# Arginines, a Phenylalanine Ridge and a Tight Helix: Designing a Minibinder for a DUF302 Protein

The target is a DUF302 domain-containing protein from the bacterial order Rhodocyclales. DUF stands for "domain of unknown function".

Target sequence: MEHRIESSQAQAEICFQFEAFAQRLGFTVLAVHDLGESMLRRGRAFDEAGVVYSLVSWPVVDVLLEHDPALVSCLPWRFAVYTRAGVSWLSFQPLQVPADTPPRLQGLLATVEEKLLQLADGLR

The binding site has two different halves. One is a ridge on a target helix, where Ala12, Phe16, Ala20 and Phe21 offer a greasy surface edged by the polar or charged Glu13, Gln17 and Arg24. The other is built from loops and strand ends: the acidic pair Asp47 and Glu48, then Ala49, and nearby Ala85, Gly86 and Val87, with Leu40 on a neighbouring helix.

The binder is a 67-residue minibinder made of helices.

Starting design: MRHSREERELIGEAFKVLRETGDVERAFREFVERVRGSGLPEERQEALFLDVLASLLRAAAKAAALQ

Backbone model:
């Protein structure tokens, strides 16, 4: 289930502190995609910000890929910082894995989802 | 506080200066200069100055605490 959380902080303030907050919660930022800027560079009218962070938790990735290398296609986690009508928003969803993924691994992924909620709460 | 695209870009430039220099005073001073050149209504400018100064100070304090 996707989570969408309004933030009182300016988008630039959120992004300024994002990587440090993510690292404190055990995430590594693999990539940052400024899609809002990309829309403008493509010549499209786009009045909002839209930044997507690609995240991993390496200990969790280690366990997932040791279980089944095919799970690499479900990675990484994505966390978005965007604006809507000039107001900042945060969004993410849990990792989408096959329904037959063992309950132990599903429980581990729920822990990562809780950490993503904590990340969003710290950026609200 | 809701920000238009133009305002968001001005705020973004302030945070870029903060990231590059670590200097809140400089980041805010340059922000003020850009906003005064922007054509925004005077009342809006004053609201932005208060809001963004608080944002820059807050962000810098958090960055310092993490080091």
């Amino acid at each position: 289930m996707e989570h969408r959380i309004e933030s009182s902080q300016a988008q630039a303030e959120i992004c300024f502190q994002f990587e440090a907050f993510a690292q404190r919660l055990g995430f590594t930022v693999l990539a940052v995609h400024d899609l809002g800027e990309s829309m403008l560079r493509r010549g499209r009218a786009f009045d909002e910000a839209g930044v997507v962070y690609s995240l991993v938790s390496w200990p969790v990735v280690d366990v997932l890929l040791e279980h089944d290398p095919a799970l690499v296609s479900c990675l990484p986690w994505r966390f978005a910082v965007y604006t809507r009508a000039g107001v900042s928003w945060l969004s993410f969803q849990p990792l989408q894995v096959p329904a037959d993924t063992p309950p132990r691994l599903q429980g581990l992924l729920a822990t990562v989802e809780e950490k993503l909620l904590q990340l969003a709460d710290g950026l609200r | 506080m809701r920000h238009s695209r133009e305002e968001r870009e001005l705020i973004g430039e302030a945070f870029k200066v903060l990231r590059e220099t670590g200097d809140v005073e400089r980041a805010f001073r340059e922000f003020v200069e850009r906003v005064r050149g922007s054509g925004l209504p005077e009342e809006r400018q004053e609201a932005l100055f208060l809001d963004v100064l608080a944002s820059l100070l807050r962000a810098a304090a958090k960055a310092a605490a993490l080091q």

Its N-terminal loop and the beginning of helix 1 lay against the loops and strands. The rest of helix 1, together with helix 3, held the phenylalanine ridge. Phe15 and Leu18 on helix 1 nestled against Phe16 of the target, while Arg58 on helix 3 formed a salt bridge with the target's Glu13.

Every structure and every outcome below came from computation, and nothing was measured in a laboratory. Each edit was made on the working design, meaning the best version so far, and was kept only if the prediction improved.

## Trial 1: p.Leu50Val

Leu50 sat on helix 3 of the binder, at a point that made no lasting contact with the target. The edit replaced it with valine, which is also greasy but slightly smaller.

The change is predicted to be beneficial, so Val50 joined the working design. Like the leucine before it, the valine did not touch the target. The contacts therefore do not explain the gain; an effect within the binder itself is possible, but the model does not show one.

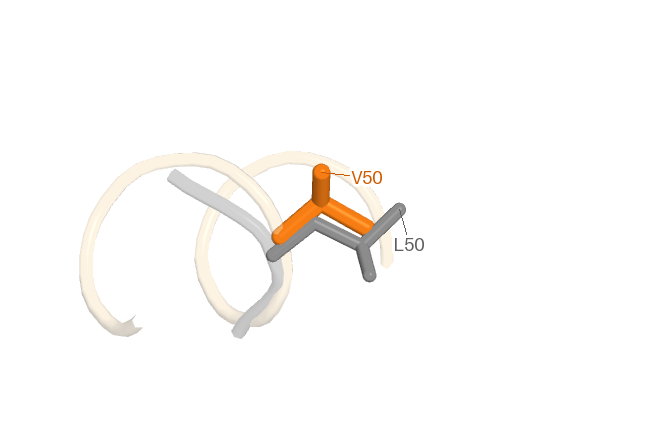
Close-up of p.Leu50Val, with the old side chain in gray and the new one in orange; no target residue is close enough to be drawn. The close-ups each come from a single predicted structure, whose polar contacts are dashed; the text follows the consensus of the predictions, so the two can differ.

## Trial 2: p.Arg8Gln

Arg8, on helix 1, hydrogen-bonded through its side chain to the backbone of the target's Asp47 and lay against Glu48 and Ala49. The edit put glutamine there, which is polar but uncharged and shorter.

The modelled interface deteriorated sharply, and Arg8 stayed. Gln8 did find partners, with hydrogen bonds to the backbone of Ala49 and to Thr83, but it lost its hold on Asp47 and Glu48. The likely reason is charge: a positive side chain suits an acidic patch better than a neutral one.

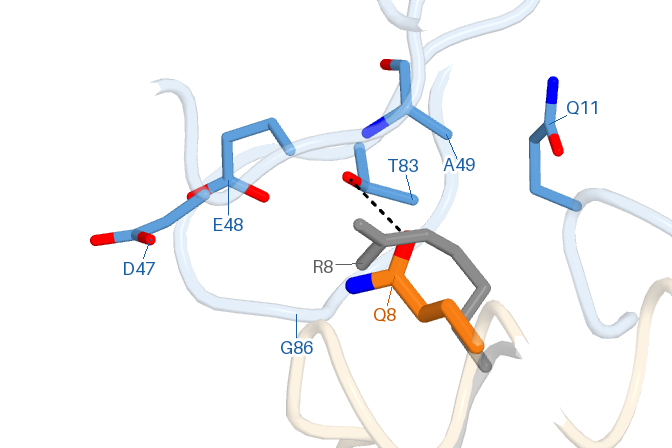
Close-up of p.Arg8Gln beside target residues Asp47, Glu48, Ala49 and Thr83.

## Trial 3: p.Lys62Arg

Lys62 was on helix 3, near the target's Gln17 and Phe21. In the starting model it hydrogen-bonded to Gln17, but in the working design its contacts with that area, including Gln9, Glu13 and Gly122, were only fleeting. The edit swapped one long, positively charged side chain for another.

This one is predicted to be beneficial, and Arg62 was carried forward. The arginine hydrogen-bonded to Gln17 and to the backbone of Gly122, and rested on Phe21. Arginine can form more hydrogen bonds than lysine, which probably helped it settle on this mixed surface.

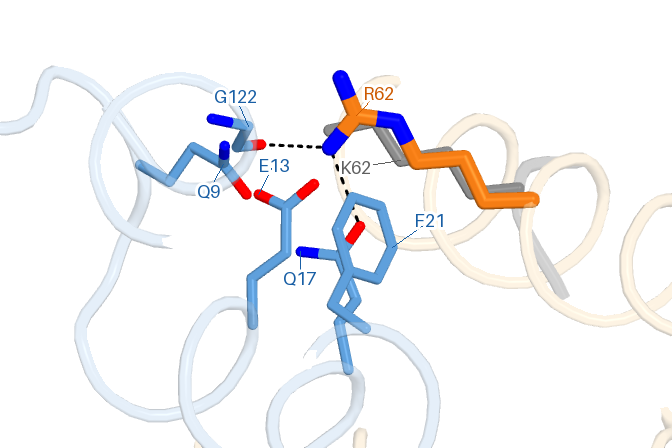
Close-up of p.Lys62Arg beside target residues Gln17, Phe21 and Gly122.

## Trial 4: p.Arg8Asn

This trial returned to Arg8 and its contacts with Asp47, Glu48 and Ala49. Asparagine is polar and uncharged, like glutamine, but shorter still.

The edit is predicted to be strongly deleterious, and the working design did not change. Asn8 kept little more than a glancing contact with Thr83. Having neither the charge nor the length of arginine, it probably could not serve the acidic patch.

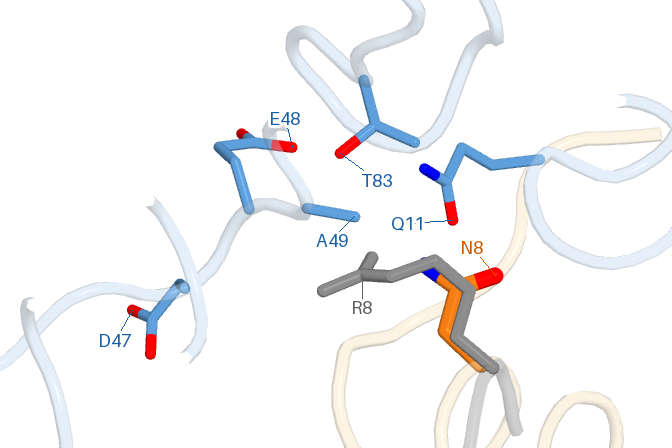
Close-up of p.Arg8Asn beside target residues Asp47, Glu48, Ala49 and Thr83.

## Trial 5: p.Arg2Glu

Arg2 lay in the binder's N-terminal loop. Its side chain hydrogen-bonded to the backbone of the target's Ala85 and rested against Val87. The edit reversed its charge, from positive to negative.

The prediction fell heavily, and Arg2 was retained. The model could not place the glutamate variant reliably against the target, so there are no new contacts to interpret. The reversed charge is the obvious suspect, though without a dependable pose that remains a guess.

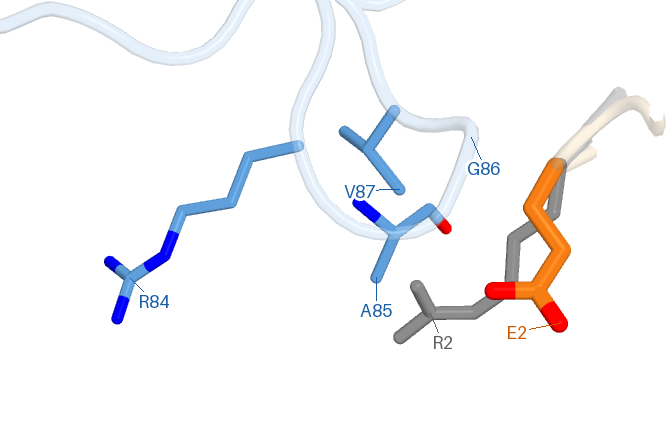
Close-up of p.Arg2Glu, with the variant laid onto the earlier design's pose, near target residues Ala85, Gly86 and Val87.

## Trial 6: p.Arg5Val

Arg5, near the start of helix 1, lay across the target's Leu40 and Asp47. Valine is compact, greasy and uncharged.

A large predicted loss followed, so the arginine stayed. Val5 still touched Asp47 but no longer reached Leu40, while Arg2 gained a contact with Gly86 that did not make up the difference. Valine offers nothing to pair with an acidic residue, and it is too short to cover the same ground, which may account for the drop.

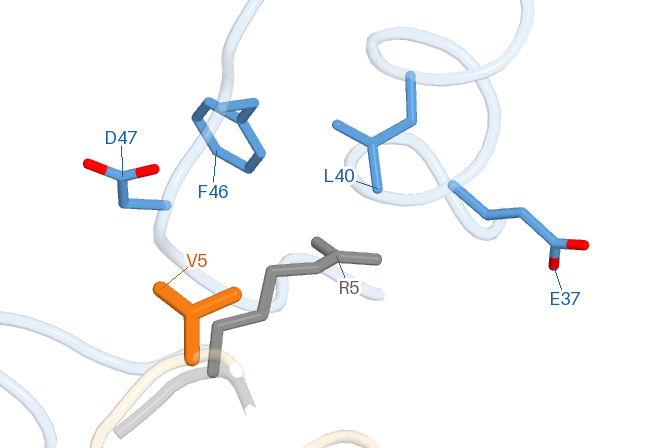
Close-up of p.Arg5Val beside target residues Leu40 and Asp47.

## Trial 7: p.Ala59Met

Ala59 sat on helix 3, where its small side chain met Phe16 on the target's ridge. Methionine is also greasy, but much larger, and could in principle cover more of that surface.

The edit is predicted to be strongly deleterious, and Ala59 was kept. Locally, contact increased: Met59 touched both Glu13 and Phe16, and the neighbouring Ser55 and Ala63 moved closer to the ridge. At the far end, however, the backbone hydrogen bond between His3 and Gly86 disappeared, as did Arg8's contact with Ala49. The larger side chain may have needed room that was available only by shifting the binder.

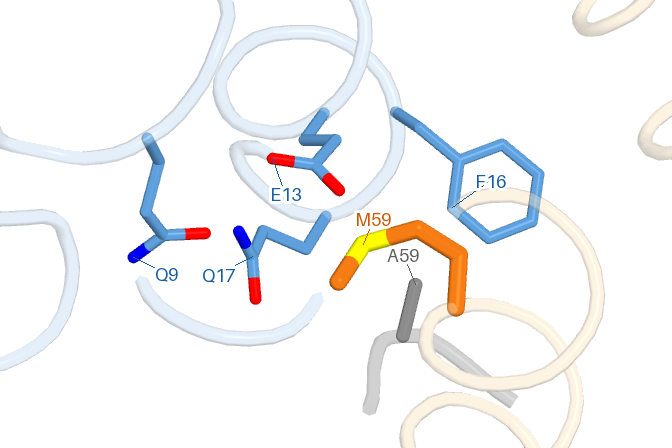
Close-up of p.Ala59Met beside target residues Glu13, Phe16 and Gln17.

## Trial 8: p.Arg19Ala

Arg19, on helix 1, rested against the target's Phe16. The edit cut this long, charged side chain back to a small, neutral one.

The result is predicted to be neutral, with the variant about level with the working design, so it was not adopted. Ala19 still touched Phe16. The arginine's length and charge therefore seem to matter little here, perhaps because a small greasy group also suits an aromatic neighbour.

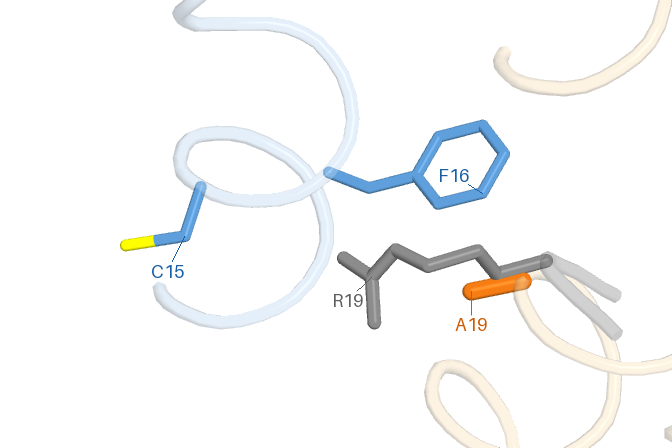
Close-up of p.Arg19Ala beside target residue Phe16.

## Trial 9: p.Leu66Glu

Leu66, near the end of helix 3, covered the target's Ala20, Phe21 and Arg24. Glutamate gave up the greasy side chain for a negative charge close to a positive target residue.

The modelled interface deteriorated, though less severely than in the worst cases so far, and Leu66 remained. Glu66 did form a salt bridge with Arg24, but contact with Ala20 and Phe21 was lost, along with Arg62's hydrogen bond to the backbone of Gly122. The new ion pair probably did not repay the lost greasy contact.

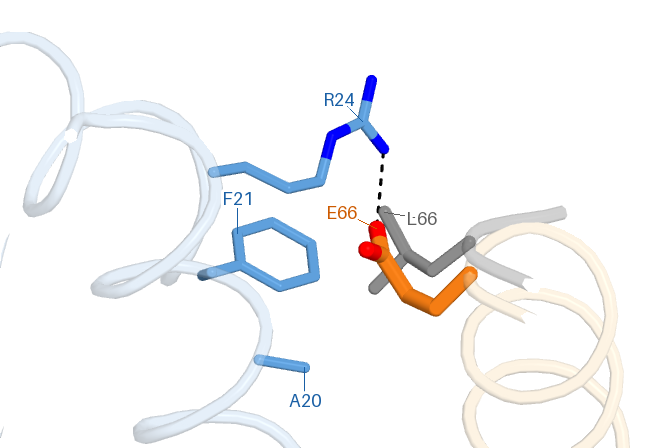
Close-up of p.Leu66Glu beside target residues Ala20, Phe21 and Arg24.

## Trial 10: p.Arg8His

Arg8 came up again, still bound to the backbone of Asp47 and lying along Glu48 and Ala49. Histidine is a ring-shaped side chain that is shorter than arginine and usually carries little positive charge at neutral pH.

The edit is predicted to be strongly deleterious and was not carried forward. His8 touched Gln11 and Ala49 but made no hydrogen bond to Asp47, and Arg62 lost its bond to the backbone of Gly122. Weaker charge and shorter reach are again the simplest explanation.

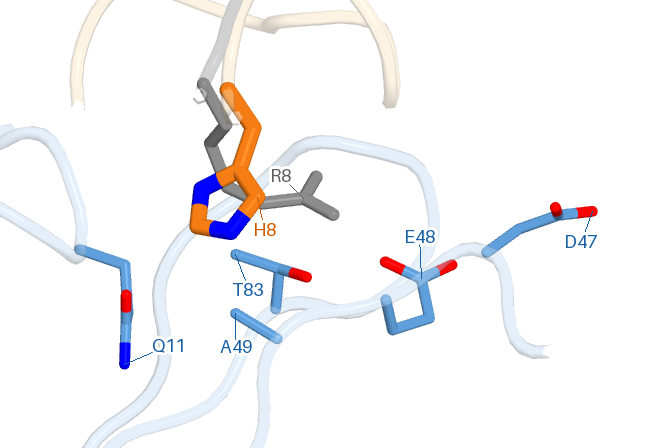
Close-up of p.Arg8His beside target residues Gln11, Asp47, Glu48 and Ala49.

## Trial 11: p.Arg62Thr

Arg62, introduced in trial 3, hydrogen-bonded to Gln17 and to the backbone of Gly122, and lay over Phe21. Threonine is polar but short and uncharged.

The prediction worsened plainly, and Arg62 held its place. Thr62 still touched Gln17 and Phe21, but both hydrogen bonds were gone. The shorter side chain probably could not span the same surface.

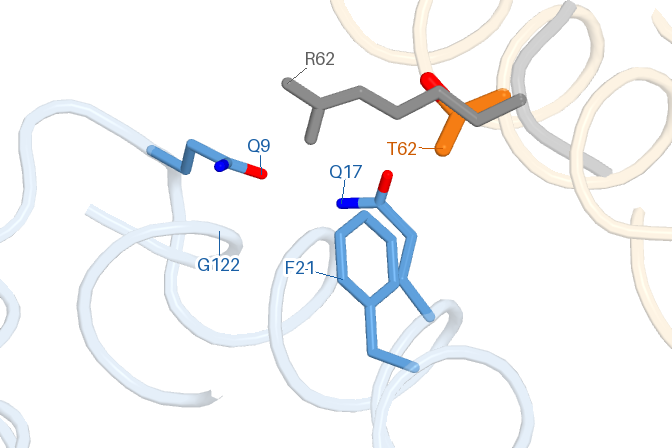
Close-up of p.Arg62Thr beside target residues Gln17, Phe21 and Gly122.

## Trial 12: p.Arg2Gln

Arg2 still held the backbone of Ala85 and rested on Val87. Glutamine removed its positive charge without adding a negative one, a milder change than the glutamate of trial 5.

Even so, the predicted loss was large, and the arginine stayed. Gln2 kept its contact with Val87 but not the hydrogen bond to Ala85. That bond appears to be a valuable part of what Arg2 supplied, and the shorter glutamine did not replace it.

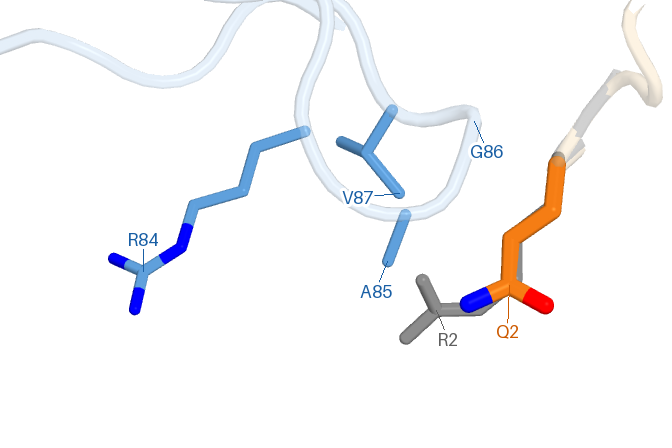
Close-up of p.Arg2Gln beside target residues Ala85, Gly86 and Val87.

## Trial 13: p.Ser55Lys

Ser55, on helix 3, made a hydrogen bond to the target's Glu13. Lysine offered a positive charge to the same acidic residue, but with a much longer side chain.

The modelled interface deteriorated greatly, and Ser55 was kept. Lys55 did form a salt bridge with Glu13 and also touched Ala10, yet the backbone hydrogen bond between His3 and Gly86 was lost. Arg58 already paired with Glu13, so a second positive charge may have added little while its bulk disturbed the fit.

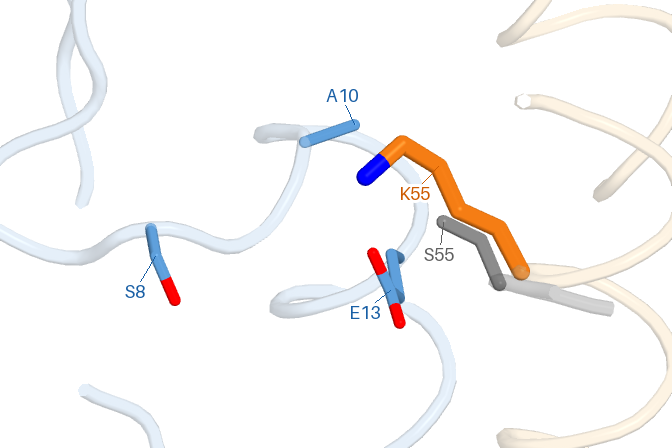
Close-up of p.Ser55Lys beside target residues Ala10 and Glu13.

## Trial 14: p.Arg19Glu

Arg19 was still present, resting against Phe16. This time the edit reversed its charge.

The variant is predicted to be strongly deleterious, so Arg19 stayed. No trustworthy placement emerged, which leaves the new contacts unknown. Alanine had been tolerated here, so losing the arginine cannot by itself explain the drop; the added negative charge is the likelier cause.

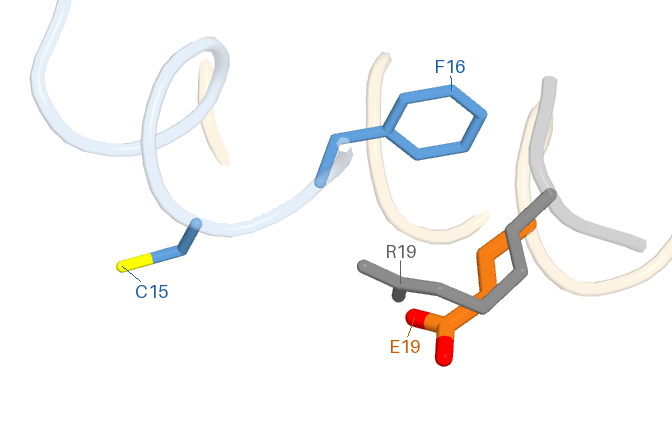
Close-up of p.Arg19Glu near target residue Phe16.

## Trial 15: p.Ala63Val

Ala63, on helix 3, only skimmed the target's Phe16. Valine is a modestly larger greasy side chain.

The modelled interface improved, and Val63 entered the working design. It made contact with Phe16, Gln17 and Ala20, and nearby Ala59 now touched Gln17 as well. A little more greasy surface probably filled space that alanine had left open along the ridge.

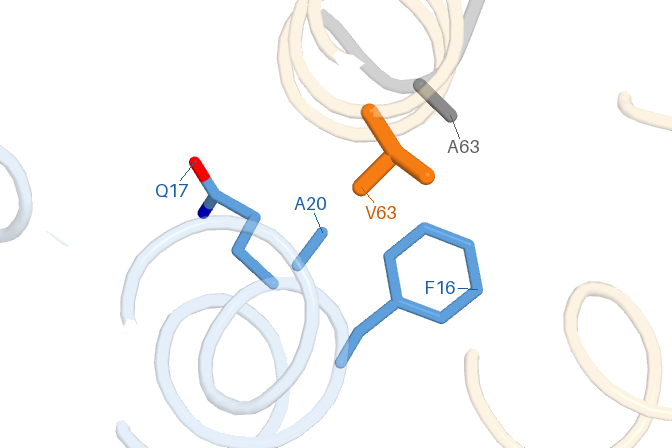
Close-up of p.Ala63Val beside target residues Phe16, Gln17 and Ala20.

## Trial 16: p.Ala65Gly

Ala65, near the end of helix 3, had only a passing contact with Arg24. Glycine removed its one small side-chain group.

For so small an edit, the predicted loss was large, and Ala65 was retained. Gly65 made no lasting contact with the target, but so slight a contact hardly explains the size of the drop. Glycine makes helices more flexible, so a less stable helix 3 is a reasonable suspicion.

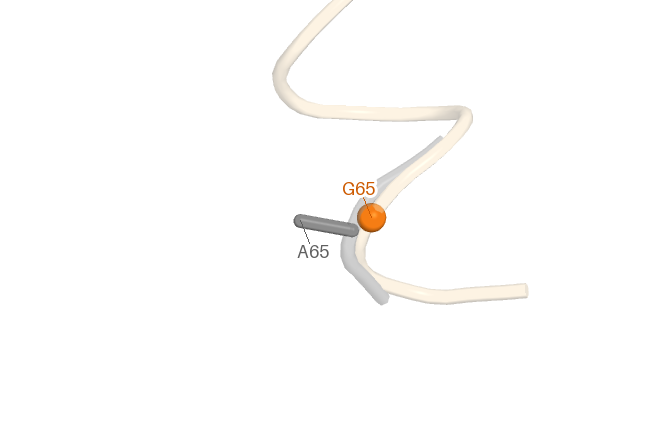
Close-up of p.Ala65Gly; no target residue is close enough to be drawn.

## Trial 17: p.Ala59Leu

Ala59 now touched both Phe16 and Gln17. Leucine is greasy like the methionine of trial 7, but branched.

The edit is predicted to be strongly deleterious, and the alanine stayed. Leu59 reached Glu13 and Phe16, and Ser55 moved closer to Glu13. In exchange, Arg58 lost its salt bridge with Glu13, and Val63 lost its contact with Ala20. As with methionine, the extra bulk probably upset neighbours that were already well placed.

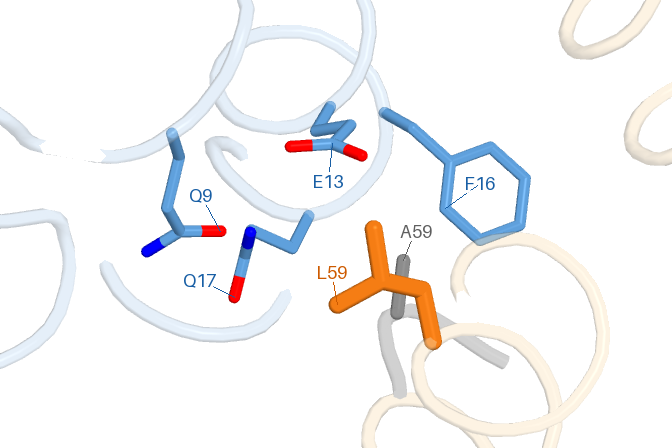
Close-up of p.Ala59Leu beside target residues Glu13, Phe16 and Gln17.

## The final design

The best design overall was the one reached in trial 15, which carries p.Leu50Val, p.Lys62Arg and p.Ala63Val. It is predicted to be much better than the starting design, and its modelled interface is confident.

Final design: MRHSREERELIGEAFKVLRETGDVERAFREFVERVRGSGLPEERQEALFVDVLASLLRAAARVAALQ

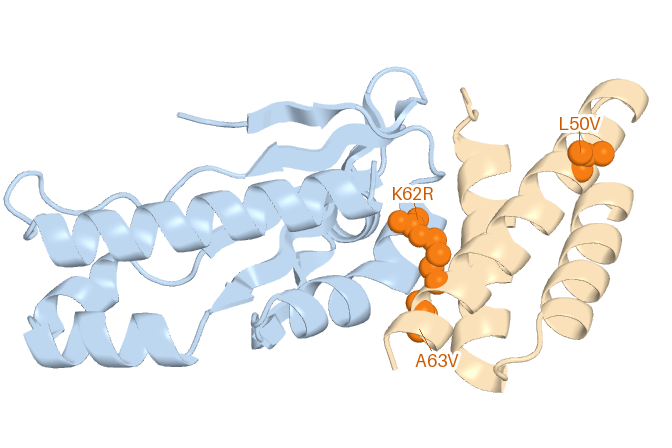
The whole final complex, with the target in pale blue, the binder in pale orange and the side chains of Val50, Arg62 and Val63 as orange spheres.

## What this target wants from a binder

At the loop and strand end, the predictions favor arginine. Arg8 served the acidic patch of Asp47 and Glu48, and glutamine, asparagine and histidine all fell far short there. Arg2 held the backbone of Ala85, which neither glutamate nor glutamine managed. Arg5 covered Leu40 and Asp47, and in the final model it formed a salt bridge with Asp47; valine, the only substitute tried, was much worse.

Along the phenylalanine ridge, fit mattered more than the number of contacts. Position 59 favored small alanine over methionine or leucine, whereas position 63, one helical turn along, favored valine over alanine. Leucine at position 66 suited the greasy surface better than glutamate did, even though glutamate gained a salt bridge. At position 55, small, polar serine was preferred to lysine. Position 62 favored a long arginine that could reach Gln17 and Phe21.

Some positions set limits rather than demands. Position 19 accepted arginine or alanine but not glutamate. Position 65 favored alanine over glycine, perhaps for the helix's sake, and the benefit of valine at position 50 remains unexplained. Phe15, Leu18 and Arg58 contributed contacts throughout the final interface but were never varied, so their importance is only inferred.

The predictions therefore advise against three things: removing positive charge near Asp47 and Glu48, forcing bulk into the tight spots at positions 55 and 59, and trusting a new salt bridge to pay for contacts lost elsewhere.